Student: The target is the bacterial molybdenum cofactor biosynthesis protein MoaD: MEIKVRLFATLREGRGKELMISLDDHPTTQMIIDQLNIKKEDVAILLINGRDGALDRVLEKTDVVSLFPPVGGG

The starting design is a 74-residue minibinder: SNNNASPAEVRRMIGTLIKDVDEIIPIKAEKGMSAATKQKLLDVKADFKSVAKNDPTLKAARATFRKFKEILKD

Here is the predicted structure of the unmutated complex.
């Protein structure tokens, strides 16, 4: 299953603005950030289809995940 | 990267944050964003511009980002 991921601010560095991530059955945002080598602490905002989401929510193939990092790192 | 960013560095971060607000608006609108939520996003964009002009500190940028994050829960 492929999931569209939009990355914001510094998360784009070395990765790009928009990605298609291939995942097995029952994909979650936690699996996406693991595959992208993004730490949980570096996700300040997580949106699924523009609405507040959860790392462990099971995604559907039409879902779009948007990830924002904290301001100023750390 | 340190926690005592210069005014120039903060203004650059704010430029990115303003772009992030502009990019998330159509994503939320596609899923049925209320007029009230849209106005809040426009207001936080204005707050980012005011921080860049009047108080370009990491503290002020982070405070405004927290407002942005809360709006995205709507």
């Amino acid at each position: 299953m492929e999931i569209k991921v939009r990355l914001f601010a510094t998360l784009r560095e070395g990765r790009g603005k928009e990605l298609m991530i291939s995942l097995d059955d029952h994909p979650t945002t936690q699996m996406i950030i693991d595959q992208l080598n993004i730490k949980k602490e570096d996700v300040a905002i997580l949106l699924i289809n523009g609405r507040d989401g959860a790392l462990d929510r099971v995604l559907e193939k039409t879902d779009v995940v948007s990830l924002f990092p904290p301001v100023g790192g750390g | 990267s340190n926690n005592n960013a210069s005014p120039a560095e903060v203004r650059r971060m704010i430029g990115t944050l303003i772009k992030d607000v502009d990019e998330i608006i159509p994503i939320k609108a596609e899923k049925g964003m209320s007029a009230a939520t849209k106005q809040k996003l426009l207001d936080v964009k204005a707050d980012f511009k005011s921080v860049a002009k009047n108080d370009p500190t990491l503290k002020a940028a982070r405070a405004t980002f927290r407002k942005f994050k809360e709006i995205l829960k709507d």

Where do they meet?

Tutor: Binder helices 1 and 3 cover the target's hydrophobic strand residues Phe8, Ile45, Leu47 and Phe68. Around these lie target Arg6, Arg12 and two loops, Asn49 to Asp52 and Pro69 to Gly72. Every structure and binding outcome here is computed, and none is measured.

Student: What's the binding outcome of isoleucine in place of Glu23, valine in place of Ile24 and leucine in place of Ile27?

Tutor: A large predicted reduction. On helix 1, position 23 trades a salt bridge with target Arg12 for contact with Phe8, and the shorter Val24 loses target Leu47. Leu27 still meets target Arg6. No swap can be blamed individually.

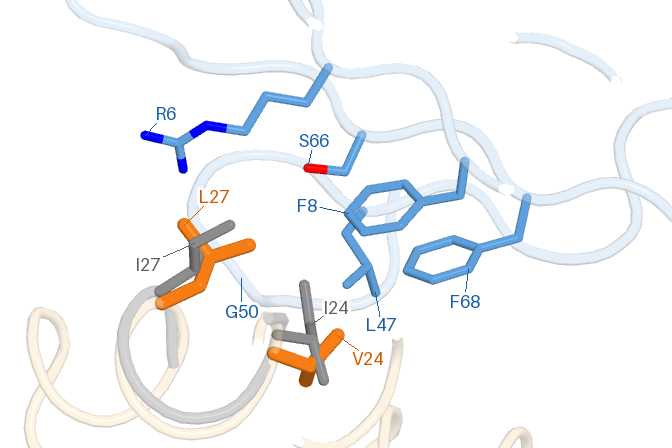
Valine in place of Ile24 and leucine in place of Ile27 (old gray, new orange), near target Arg6, Leu47 and Phe68 (blue). Throughout, dashed lines are the polar contacts of just the one model drawn; the discussion ignores those that don't recur across predictions.

Student: Could glutamine in place of Glu23, tyrosine in place of Phe65 and glutamine in place of binder Phe68 cost some grip?

Tutor: Yes, the predicted grip loosens sharply, and no reliable pose emerges. Both helix 3 phenylalanines originally touch target Ile45, so added polarity may suit that surface poorly, though binder position 23 also loses its charge.

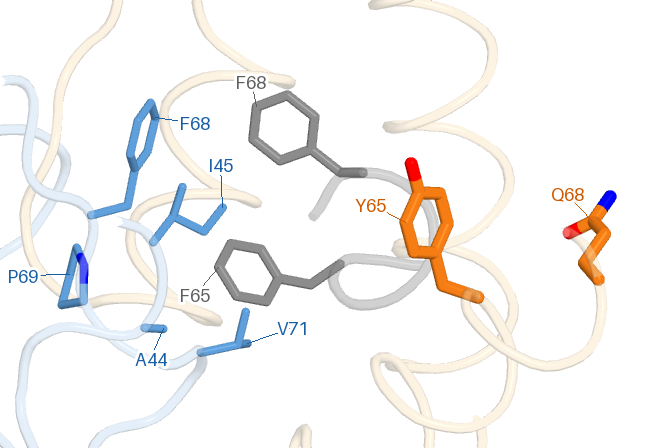
Tyrosine in place of Phe65 and glutamine in place of binder Phe68, overlaid on the earlier pose near target Ile45 and Val71.

Student: Is a variant with histidine in place of Ile27, phenylalanine in place of Ala61 and tryptophan in place of binder Phe68 worth synthesizing?

Tutor: No, it is predicted to bind far worse, with its placement uncertain. Originally Ile27 meets target Arg6, Ala61 grazes target Val71, and binder Phe68 touches target Ile45 and Phe68. The new rings may crowd the interface.

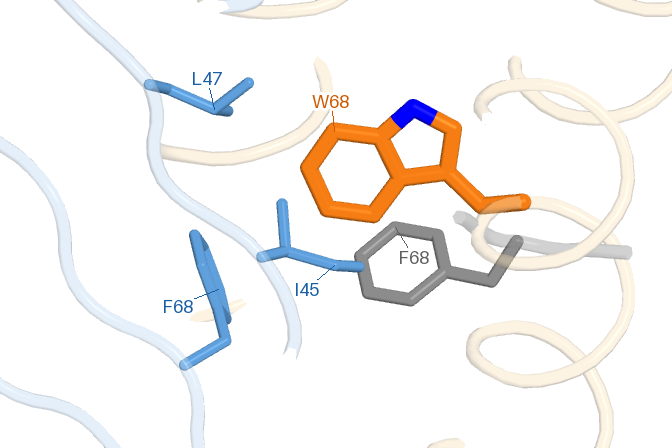
Tryptophan in place of binder Phe68, near target Ile45, Leu47 and Phe68.

Student: How does glutamate in place of Asp20 rate for affinity?

Tutor: Negative, by prediction. Asp20, on helix 1, lies against target Phe8 and Phe68. Glutamate keeps only the latter, while binder Glu23 picks up Phe8. A longer acid seems a poor partner for these rings.

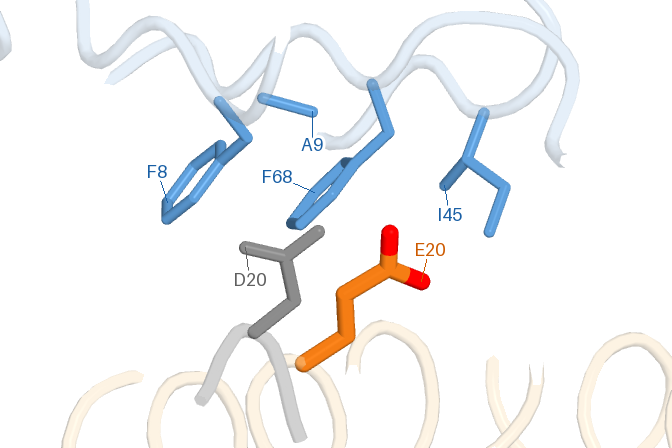
Glutamate in place of Asp20, near target Phe8 and Phe68.

Student: Should I prioritize leucine in place of Asp20?

Tutor: Yes, predicted binding rises, and this becomes the incumbent, the design that later swaps build on. Leu20 rests against target Ile45 and Phe68, and binder Ile24 and Ile27 gain target Ile45 and Phe8, respectively. Replacing a charge on this greasy patch apparently outweighs the losses, which include the salt bridge to target Arg12.

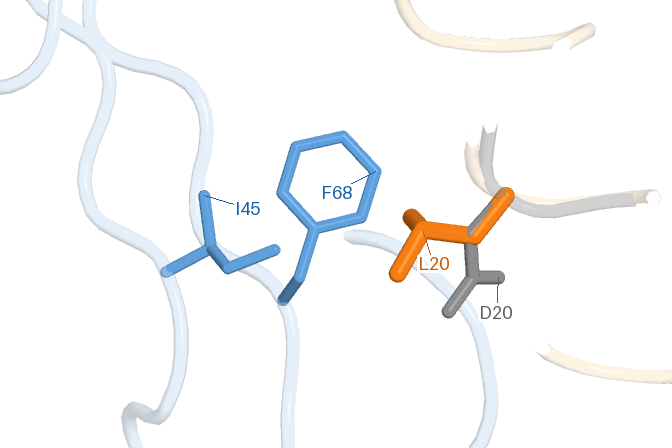
Leucine in place of Asp20, near target Ile45 and Phe68, with the old binder overlaid on the new pose.

Student: Do leucine in place of Asn2, lysine in place of Thr16 and glutamate in place of Lys31 improve, impair or maintain binding?

Tutor: They are expected to improve it, and all three join the incumbent. Loop position 2 has no lasting target contact, while 16 and 31 still touch target Val71 and Asn49, respectively. The contacts don't explain this gain.

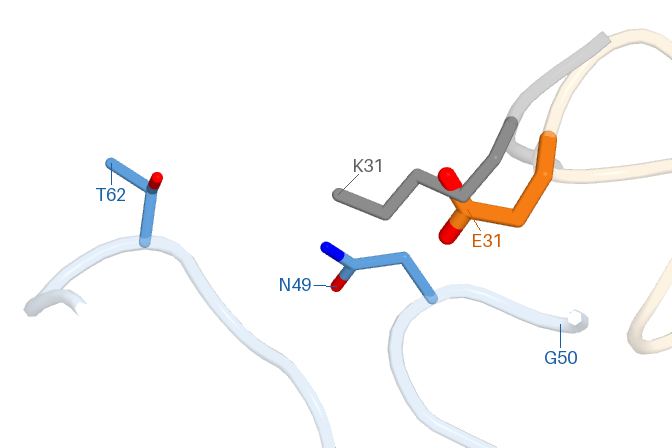
Glutamate in place of Lys31, near target Asn49 and Gly50.

Student: What comes of valine in place of Leu17, glutamine in place of Glu23 and aspartate in place of Glu31?

Tutor: A large reduction in predicted binding. Yet position 17 keeps target Val71, 23 still skims target Phe8 and Phe68, and 31 keeps target Asn49 while adding a salt bridge to Arg51. The cause is unclear from these contacts.

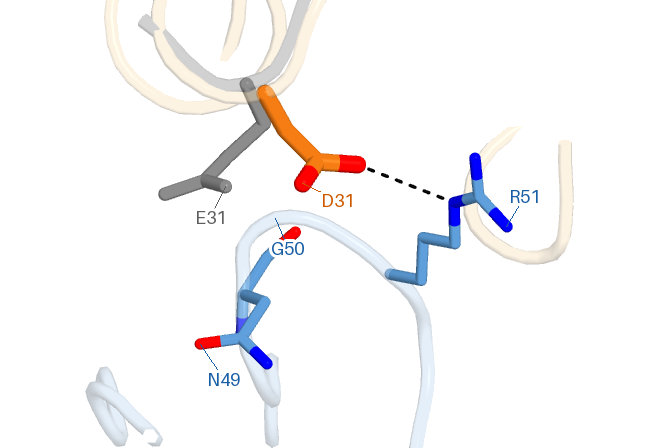
Aspartate in place of Glu31, near target Asn49 and Arg51.

Student: Could isoleucine in place of Leu72 cost some grip?

Tutor: Yes, the modelled grip loosens greatly. Leu72, on helix 3, touches target Ile45 and Leu47 and shares a backbone hydrogen bond with target Asp52. Isoleucine keeps only Ile45, and binder Lys69 loses its salt bridge to Asp52. Branching nearer the backbone probably spoils the fit.

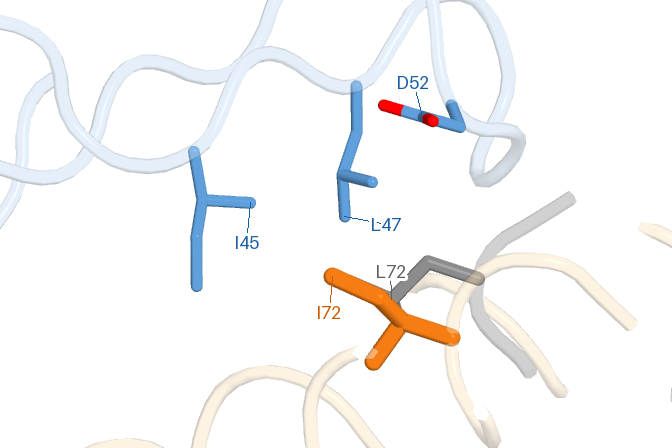
Isoleucine in place of Leu72, near target Ile45, Leu47 and Asp52.

Student: For tighter binding, is it worth making glutamine in place of Glu30, aspartate in place of Glu31 and methionine in place of Leu72?

Tutor: No, predicted binding is far worse, without a dependable pose. Glutamine removes the charge that pairs with target Arg6, and methionine may fit target Ile45 and Leu47 less snugly, but this step cannot separate the three swaps.

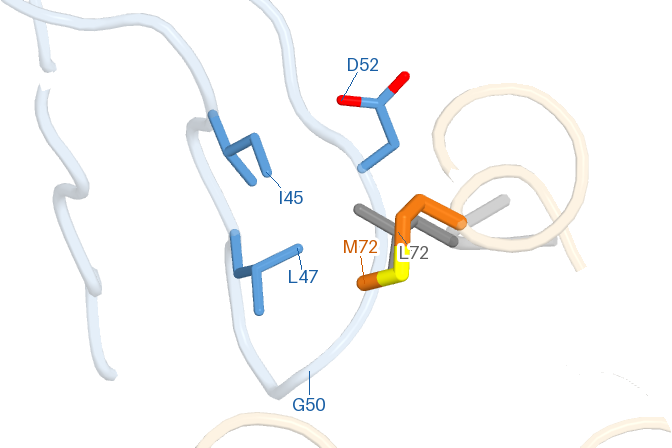
Methionine in place of Leu72, near target Ile45, Leu47 and Asp52.

Student: Is tryptophan in place of Leu72 positive, negative or null for affinity?

Tutor: Strongly negative, as computed. The binder has no convincing placement, plausibly because the double ring is too bulky for leucine's spot against target Ile45 and Leu47.

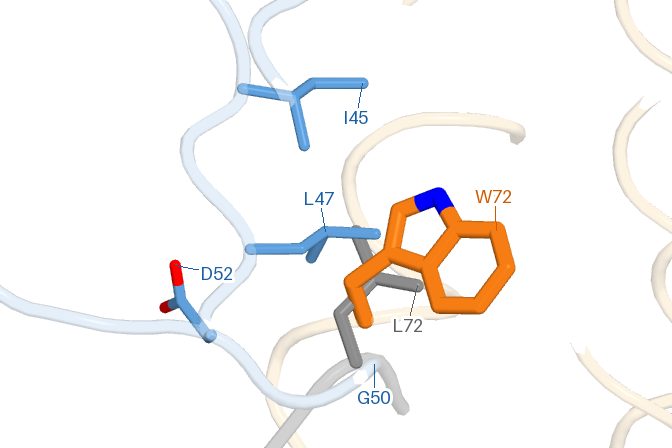
Tryptophan in place of Leu72, near target Ile45 and Leu47.

Student: Should I prioritize aspartate in place of Glu31 alone?

Tutor: No, predicted binding falls. The shorter acid keeps target Asn49 and gains a salt bridge with Arg51, so the contacts leave the drop unexplained. An extra charge pair need not make a better design.

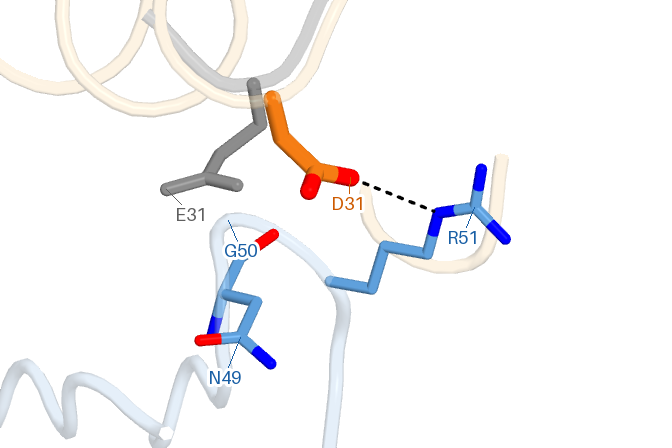
Aspartate in place of Glu31, near target Asn49, Gly50 and Arg51.

Student: What's your estimate for lysine in place of Glu30?

Tutor: It is expected to impair binding. This helix 1 glutamate forms a salt bridge with target Arg6. Lysine puts a positive charge beside that arginine, presumably turning attraction into repulsion.

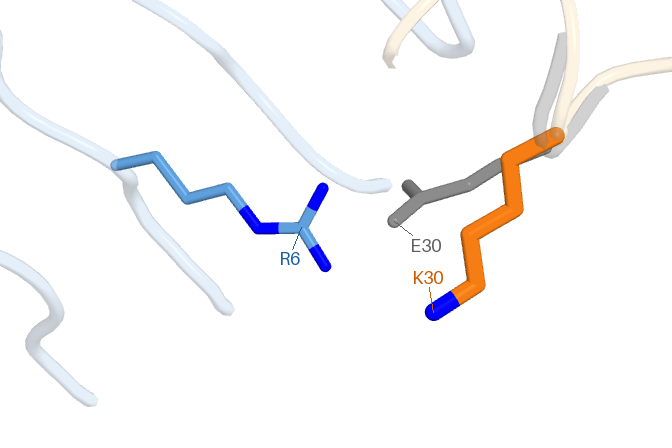
Lysine in place of Glu30, near target Arg6.

Student: What's the outcome of lysine in place of binder Phe68?

Tutor: A large predicted reduction, with no trustworthy pose. The incumbent's ring leans on target Ile45, where burying a charged amine would probably be costly.

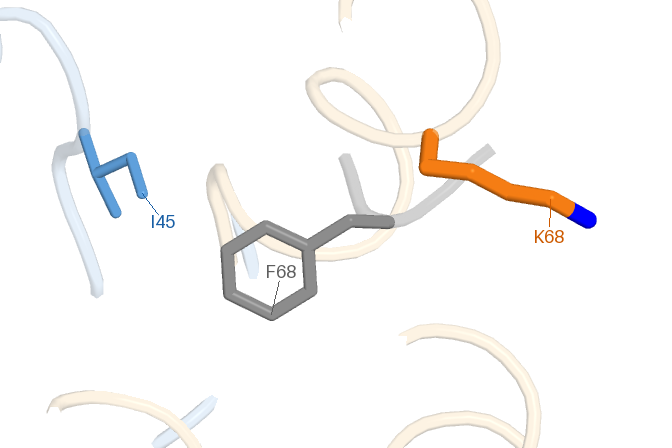
Lysine in place of binder Phe68, overlaid on the earlier pose near target Ile45.

Student: Could asparagine in place of Leu20, threonine in place of Ile27 and isoleucine in place of Leu72 weaken the grip?

Tutor: Yes, the predicted grip loosens badly, and the pose is unresolved. Between them, Leu20 and Ile27 cover target Phe8, Ile45 and Phe68, which polar groups may suit less. However, the Leu72 swap is very damaging alone, so their share is unknown.

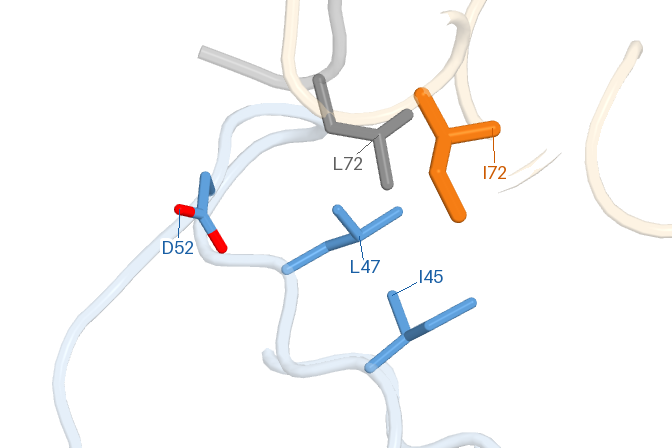
Isoleucine in place of Leu72, near target Ile45, Leu47 and Asp52.

Student: Is tyrosine in place of Leu20 worth synthesizing?

Tutor: Yes, predicted binding improves, making this the incumbent. Tyrosine gives up target Ile45 but keeps target Phe68, reaches Ala9 and Val71, and hydrogen-bonds to the Pro69 backbone. Binder Met13 also regains target Gly72. The ring probably preserves nonpolar packing while its hydroxyl finds a partner.

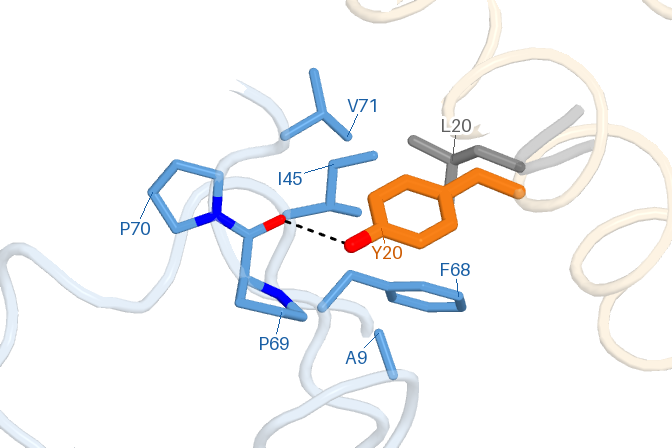
Tyrosine in place of Leu20, near target Ala9, Phe68, Pro69 and Val71.

Student: How would you rate aspartate in place of Lys28?

Tutor: Strongly negative for predicted affinity. Lys28, on helix 1, lies against target Gly50 and hydrogen-bonds to its backbone. Aspartate pairs with target Arg51 instead, and binder Lys69 loses its bridge to target Asp52. The new pair apparently cannot repay those losses.

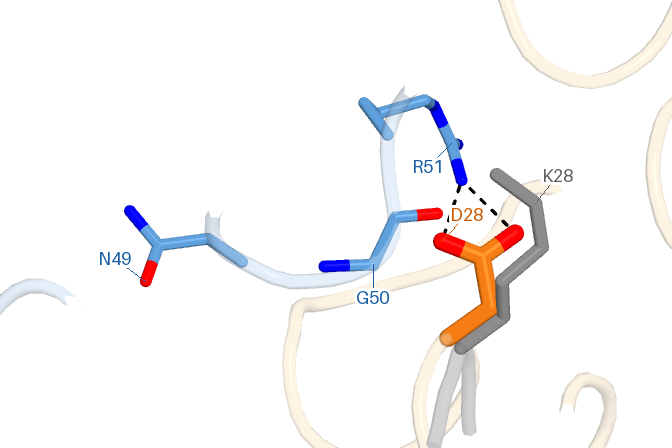
Aspartate in place of Lys28, near target Gly50 and Arg51.

Student: Which design comes out best overall?

Tutor: The one carrying Leu2, Lys16, Tyr20 and Glu31, confidently modelled and predicted to bind far better than the start: SLNNASPAEVRRMIGKLIKYVDEIIPIKAEEGMSAATKQKLLDVKADFKSVAKNDPTLKAARATFRKFKEILKD

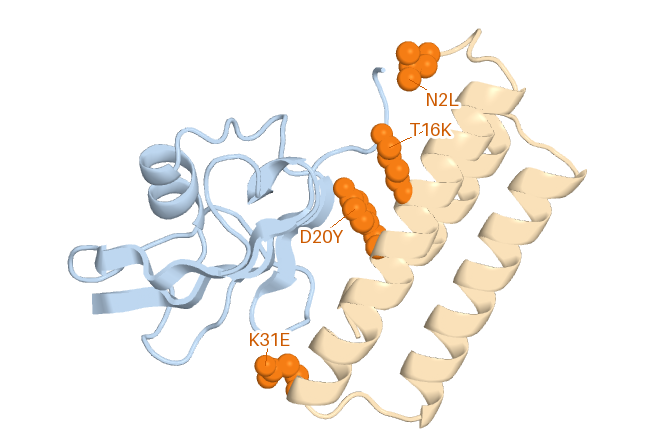
The final complex, with the target pale blue, the binder pale orange and side chains changed from the start as orange spheres.

Student: So what does this target want from a binder?

Tutor: The predictions favor well-fitted nonpolar cover for target Phe8, Ile45, Leu47 and Phe68, supplied by binder Ile24, Ile27, Phe65, Phe68 and Leu72. At binder position 20 they prefer leucine to an acid, and tyrosine to leucine. Around the edge, they favor Lys28 against the target's Gly50 backbone, Glu30 opposite target Arg6, and glutamate over aspartate at 31. They disfavor lysine at binder positions 30 and 68, reshaping Leu72, and reaching for target Arg51 with aspartate at 28 or 31.